Shaping a nanobody against the PpiC domain of SurA

A phenylalanine on a loop marks the binding site on the PpiC domain of the chaperone SurA from Ralstonia nicotianae. Around it, leucines and valines mingle with polar loop residues.

The target sequence is: VAQTQVRHILIKTGPTMSADDARRQLAGLRDRIVHGYDFGDAARRYSQDTSASAGGELGWVSPGQLVPEFEQAMGLLKPGEVSQPVQSQFGLHLIQVEG

The starting nanobody is: QVQLQESGGGLVQAGGSLRLTCALSERISSIITLGWFRQPPGKEREFVASLLVSDGSTHYTDSVKGRFTISRDNAENTLYLQMNSLKTEDTAVYYCAAILDRPGRSPVVYAYWGQGTQVTVSS

The two are predicted to dock like this:
Amino acid sequence: VAQTQVRHILIKTGPTMSADDARRQLAGLRDRIVHGYDFGDAARRYSQDTSASAGGELGWVSPGQLVPEFEQAMGLLKPGEVSQPVQSQFGLHLIQVEG
Amino acid sequence: QVQLQESGGGLVQAGGSLRLTCALSERISSIITLGWFRQPPGKEREFVASLLVSDGSTHYTDSVKGRFTISRDNAENTLYLQMNSLKTEDTAVYYCAAILDRPGRSPVVYAYWGQGTQVTVSS
Repeated sequence: VAQTQVRHILIKTGPTMSADDARRQLAGLRDRIVHGYDFGDAARRYSQDTSASAGGELGWVSPGQLVPEFEQAMGLLKPGEVSQPVQSQFGLHLIQVEG
Repeated sequence: QVQLQESGGGLVQAGGSLRLTCALSERISSIITLGWFRQPPGKEREFVASLLVSDGSTHYTDSVKGRFTISRDNAENTLYLQMNSLKTEDTAVYYCAAILDRPGRSPVVYAYWGQGTQVTVSS
């Protein structure tokens, strides 16, 4: 069974952070990352997921282990590629497939 | 450690119904998300349905919408999957899974899994 090494950045949505605002912040952050800002450093600084201190690392994941909208977006990425902002029930994500 | 155990699988003719049950060792109120996944023969495990505990909202993969219903019983600490109008392509091992709010756990990863129960739909 093939596994995928993946990391992500989450901006949570809620009463003080709309989905539109979170998407705009992540779109700006993605632009910085594709132009040289380290994804891991961005995750440590901006991600609100518990993985933030590990540079956003979720490790190696198997098919059918992730929430579906995350897994669908991940499946469209080439290694090294960073997704557009992806919405989940928790907020907005940038996703990067590493291997 | 949280334990999940599926039951209710079996052999059923197309058009029939089954209800899968998932018993949990931890109270549902302490869980973020509950889900059902399935692994068809020779294929990778895929998402079927989920239930967000905080507000009860549900999500389904397109192929099961209108036929399958995920639900829970907090008093019995049990997750259900009601499967109606079954098709041969629903044949799979079905797994229940959970996302818990634990240190070091991302809310996008189902980290807790049952052993699976076989559902076989014959024509």

All structures and effects on binding here are computed, and none is measured. Numbering is sequential along each chain rather than by an antibody scheme. Residues belong to the binder unless marked as the target's, and each design is built on the running best and compared with it.

Problem: What follows from swapping P to I at position 107 and A to P at position 111, both in CDR3?

Solution: Predicted affinity increases, and this design becomes the running best. I107 keeps proline's contact with target F90, reaches target L10 and forms a backbone hydrogen bond to target D49, plausibly through the NH that proline lacks. V108 gains target H8 and L58, while Y110 stops packing against target Q65. Position 111 makes no lasting contact, though it may contribute indirectly.

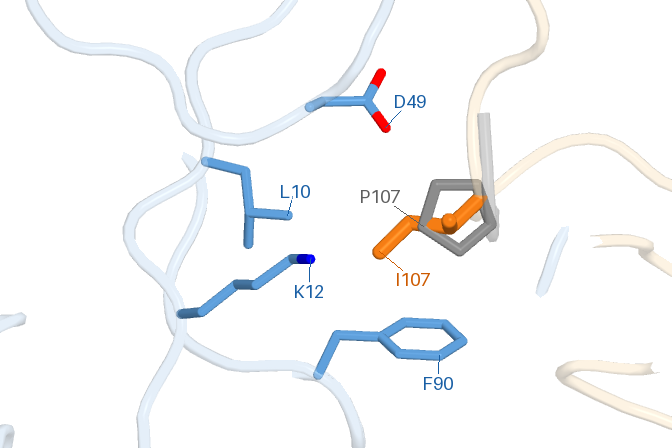
P to I at position 107, old side chain gray and new orange, with target L10, D49 and F90 in blue. In every panel, a dashed line is a polar contact in that particular model; the text follows the consensus of the predictions, so the two can differ.

Problem: How about G to P at position 104 with S to A at position 106, also in CDR3?

Solution: Predicted affinity decreases sharply. Alanine loses serine's hydrogen bonds to target D49 and T50, and proline loses glycine's faint contact with target T50. Proline may also distort the loop.

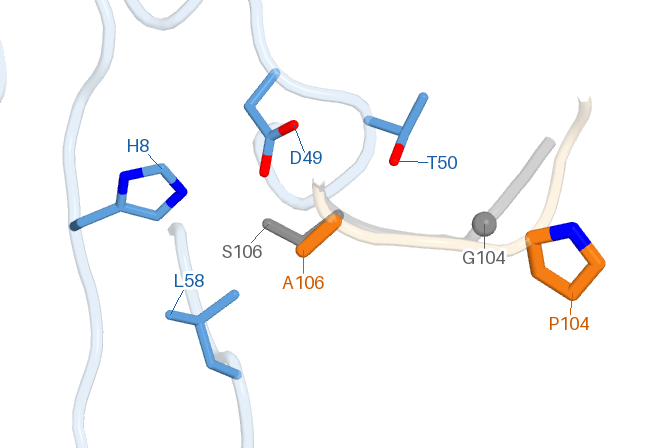
G to P at position 104 and S to A at position 106, near target D49 and T50.

Problem: What if H to F at position 59, in CDR2, accompanies S to D at position 106?

Solution: The pair is predicted to weaken binding greatly, and no reliable complex emerges. In the running best, H59 rests on target P68 and S106 bonds to target D49. Repulsion between the aspartates is a plausible cause.

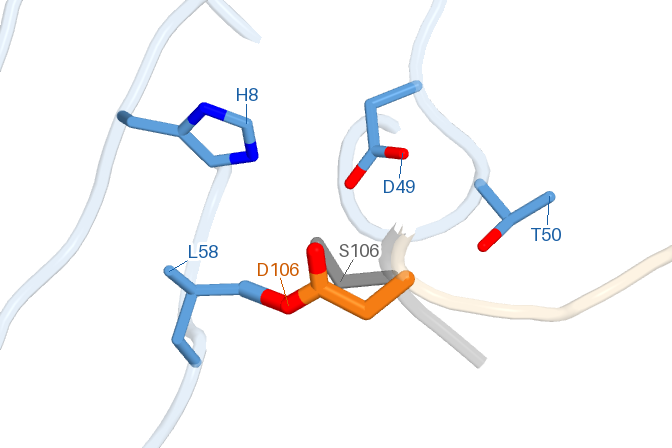
S to D at position 106, beside target D49 and T50.

Problem: How do T to L at position 33, in CDR1, and L to A at position 100, in CDR3, fare?

Solution: They are predicted to strengthen binding, and both join the running best. Threonine only grazes target Q89 and F90, whereas leucine settles against the F90 ring, a likely better hydrophobic match. Framework W113 gains target Q65, and V109 loses target L58. Neither residue at position 100 holds a contact, so its share is unknown.

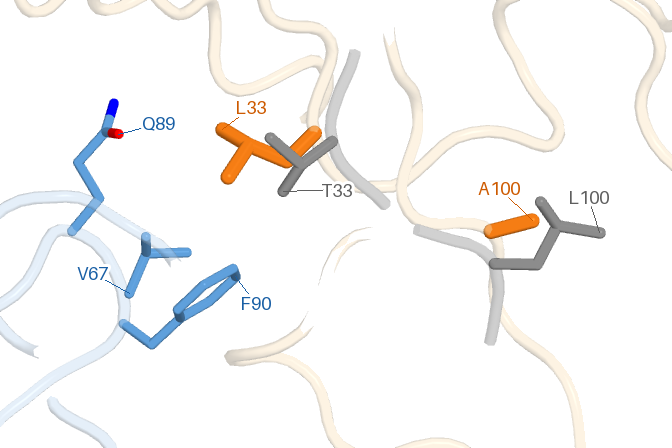
T to L at position 33 and L to A at position 100, with target V67, Q89 and F90.

Problem: What comes of I to W at position 32, in CDR1, with G to N at position 104?

Solution: Predicted affinity decreases steeply, leaving the binder's placement uncertain. Tryptophan may be too bulky where I32 meets target F90. Alternatively, the loop may need the flexibility of G104, which only brushes target T50.

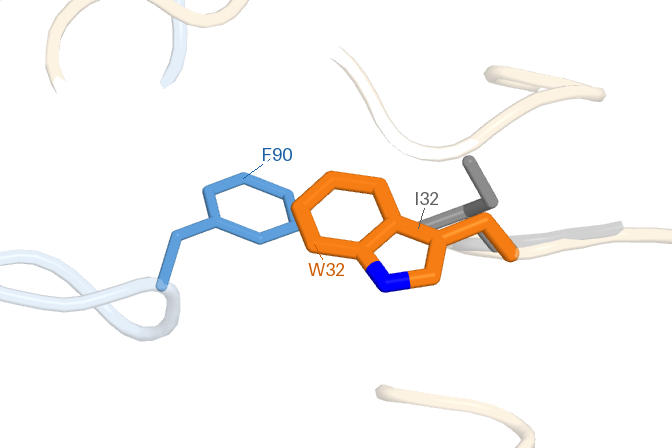
I to W at position 32, overlaid on the earlier design's pose beside target F90.

Problem: What about S to D at position 50, in CDR2, and V to L at position 108, in CDR3?

Solution: Binding is predicted to weaken greatly, with no dependable structure. V108 nestles among target H8, L58, V67 and F70, where leucine may not fit. The other swap puts a charge where S50 hydrogen-bonds to target Q89.

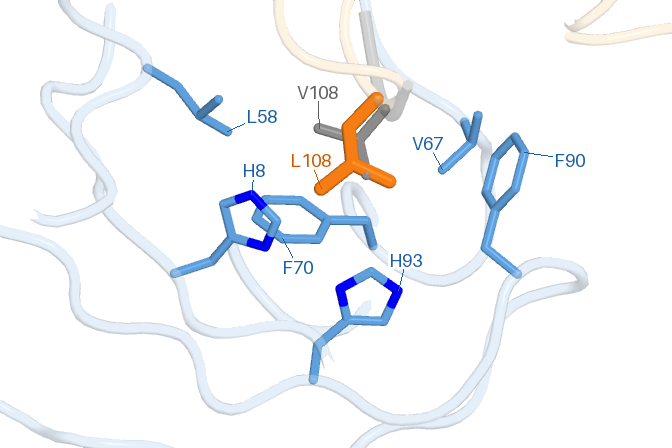
V to L at position 108, among target H8, L58, V67 and F70.

Problem: What do L to G at position 33 and V to S at position 108 do?

Solution: Predicted affinity decreases greatly, and the binder finds no clear placement. Glycine removes the side chain lying against target F90, while serine brings a hydroxyl to valine's largely nonpolar pocket. Both probably sacrifice hydrophobic packing.

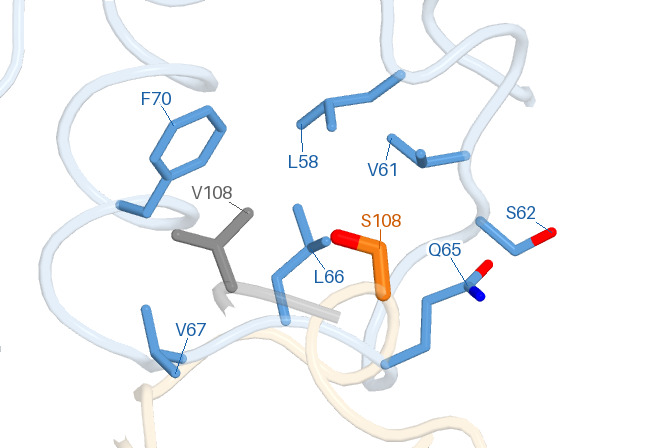
V to S at position 108, overlaid on the earlier design's pose, with target L58, V67 and F70.

Problem: How does L to V at position 33 combine with V to L at position 109, in CDR3?

Solution: Predicted binding is much weaker. Position 33 still meets target F90, and position 109 adds target Q65 to its contact with target L66. However, I32 loses target F90, I107 loses target L10 and W113 loses target Q65, suggesting that small size changes shift the wider fit.

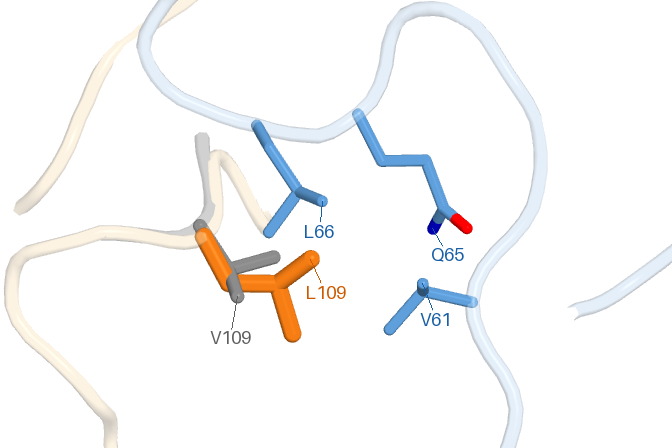
V to L at position 109, beside target Q65 and L66.

Problem: What happens with I to L at position 32 and S to A at position 106?

Solution: Predicted affinity is about unchanged, and the running best stays. Position 32 lets go of target F90, and position 106 trades its hydrogen bonds for packing against target L58. Those bonds therefore seem replaceable, which points to P104 as the likelier problem in the earlier design carrying A106.

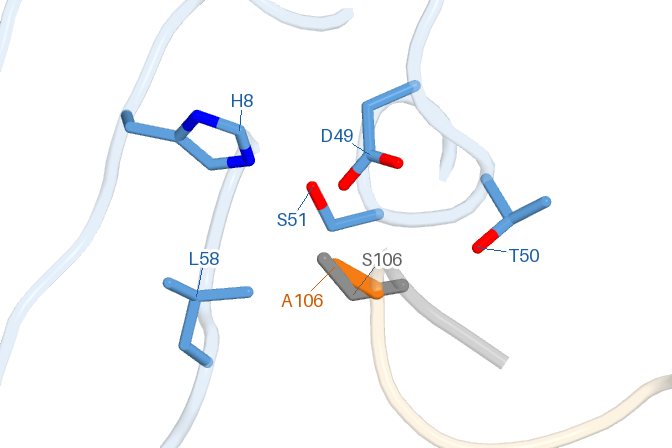
S to A at position 106, with target D49, T50 and L58.

Problem: What is the effect of L to P at position 52, in CDR2, with R to K at position 105, in CDR3?

Solution: Predicted affinity decreases. Lysine keeps arginine's backbone bond to target T50. Proline loses leucine's light touch on target F90, and although V109 regains target L58, S50 no longer bonds to target Q89 and W113 leaves target Q65. Proline may be reshaping CDR2.

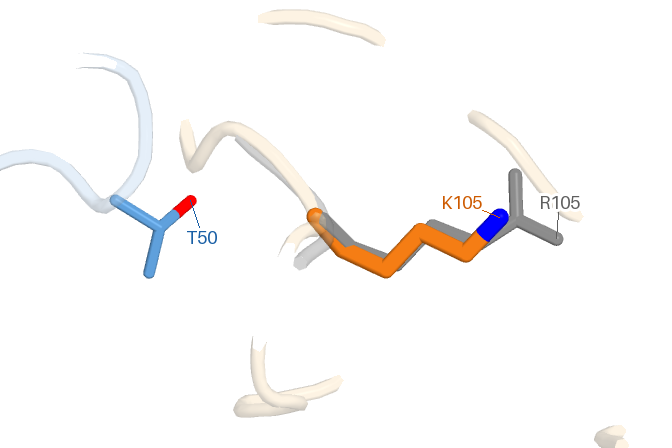
R to K at position 105, beside target T50.

Problem: What if A to L at position 100 and I to P at position 107 restore the starting residues?

Solution: This is predicted to weaken binding greatly. Position 100 still holds no contact. Proline retains target F90 but gives up target L10 and the backbone bond to target D49, making it the likelier cause.

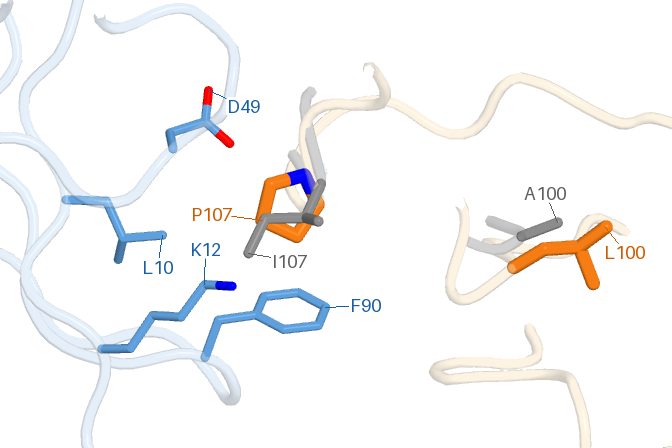
A to L at position 100 and I to P at position 107, with target L10, D49 and F90.

Problem: How do I to V at position 107 and Y to L at position 110, both in CDR3, compare?

Solution: Predicted affinity decreases sharply, and no trustworthy complex results. I107 normally lies against target L10 and F90, while Y110 covers target L66 and V67 and pairs backbones with target Q65. Smaller side chains may leave these surfaces poorly covered.

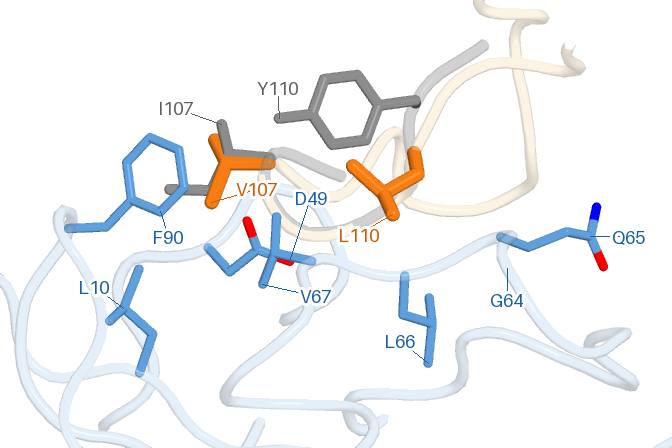
I to V at position 107 and Y to L at position 110, with target L10, L66, V67 and F90.

Problem: What results from L to F at position 52 with I to P at position 107?

Solution: Binding is predicted to be far weaker. F52 fits more closely than leucine against target Q89 and F90, and V109 regains target L58, but S50 loses its bond to target Q89. Proline again forfeits target L10 and D49, and the added packing apparently cannot compensate.

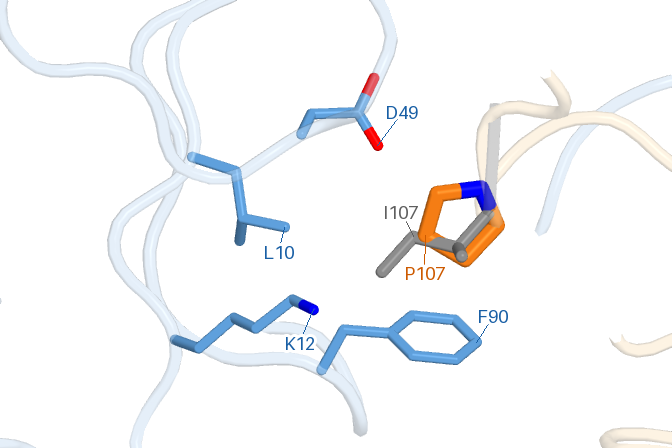
I to P at position 107, near target L10, D49 and F90.

Problem: What about S to M at position 106 and Y to M at position 110?

Solution: A large decrease in predicted affinity follows, with the binding geometry unresolved. Methionine may crowd serine's place beside target D49 and T50, or poorly replace the flat ring over target L66 and V67.

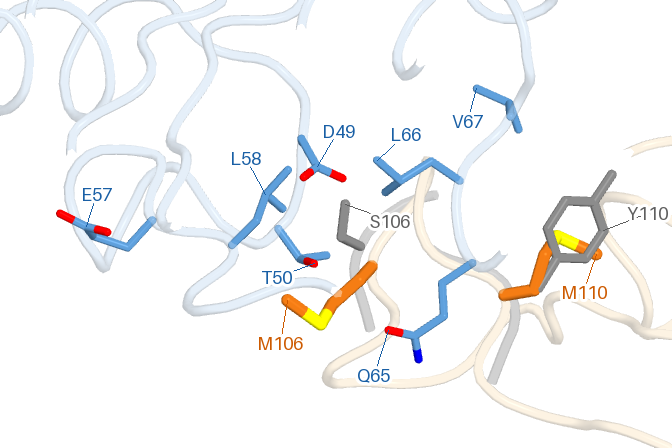
S to M at position 106 and Y to M at position 110, with target D49, T50, L66 and V67.

Problem: How do L to Y at position 52 and V to Y at position 108 perform?

Solution: They are predicted to weaken binding severely, and the complex cannot be modelled reliably. L52 only skims target Q89 and F90, but V108 is closely surrounded, so tyrosine probably overfills its pocket.

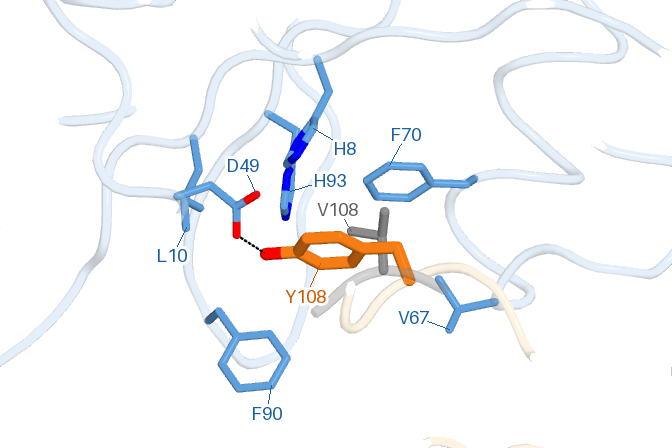
V to Y at position 108, among target H8, V67 and F70.

Problem: What comes of T to F at position 58, in CDR2, with I to L at position 107?

Solution: Predicted affinity increases, and both swaps enter the running best. F58 lightly touches target Q89, where threonine has no lasting contact. L107 keeps target F90 and the backbone bond to target D49 but drops target L10. These contacts do not clearly explain the gain.

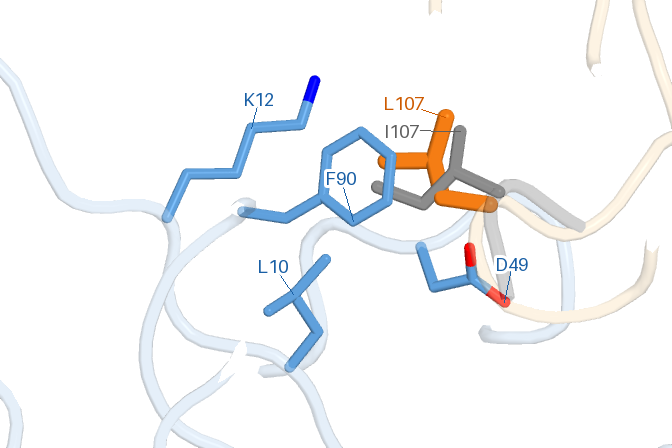
I to L at position 107, with target L10, D49 and F90.

Problem: What do L to P at position 107 and P to D at position 111 bring?

Solution: Predicted affinity decreases greatly. Position 111 remains without a stable contact. P107 keeps target F90 but loses the bond to target D49, while S106 loses its backbone bond to target T50 and V108 loses target H8. The disturbance seems to spread along the loop.

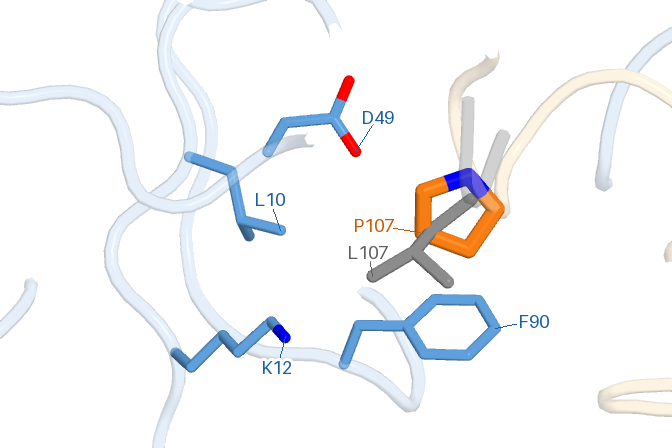
L to P at position 107, beside target D49 and F90.

Problem: How does S to T at position 57, in CDR2, fare with V to D at position 109?

Solution: The swaps are predicted to weaken binding greatly. Position 57 grazes target Q89 either way. D109 still meets target L66 and adds a hydrogen bond to target Q65, which W113 no longer contacts. Partly burying a charge may cost more than that bond returns.

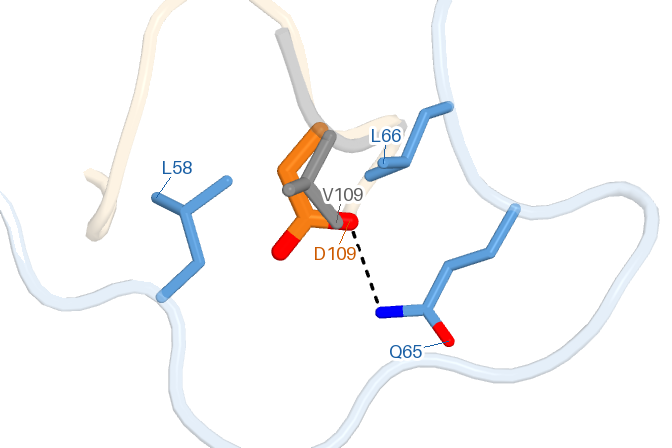
V to D at position 109, with target L58, Q65 and L66.

The best design overall carries L33, F58, A100, L107 and P111. Its predicted affinity is far above that of the start, and its interface is modelled with confidence.

Its sequence is: QVQLQESGGGLVQAGGSLRLTCALSERISSIILLGWFRQPPGKEREFVASLLVSDGSFHYTDSVKGRFTISRDNAENTLYLQMNSLKTEDTAVYYCAAIADRPGRSLVVYPYWGQGTQVTVSS

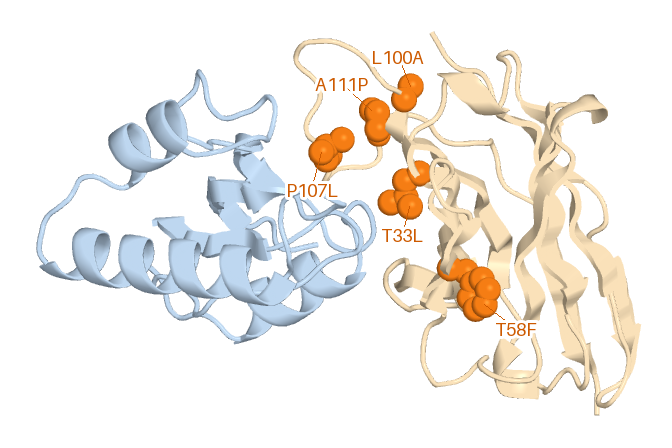
The whole final complex, target pale blue and binder pale orange, with side chains that differ from the start as orange spheres.

The predictions favor an interface carried by CDR3, whose backbone bonds to target D49, T50, Q65 and V67. They favor leucine or isoleucine at position 107 against target F90, valine at 108 in the pocket of target H8, L58, V67 and F70, valine at 109 beside target L66, and tyrosine at 110 over target L66 and V67. Position 106 appears to need a small, neutral residue. Around this core, I32 and L33 flank target F90, S50 bonds to target Q89, and H59 and the framework hold the target loop from P63 to P68.

The predictions disfavor proline at 107 most consistently. They also count against replacing G104, V108 or Y110, and against aspartate at 106 or 109. Because the swaps come in pairs, each single-position preference remains an inference.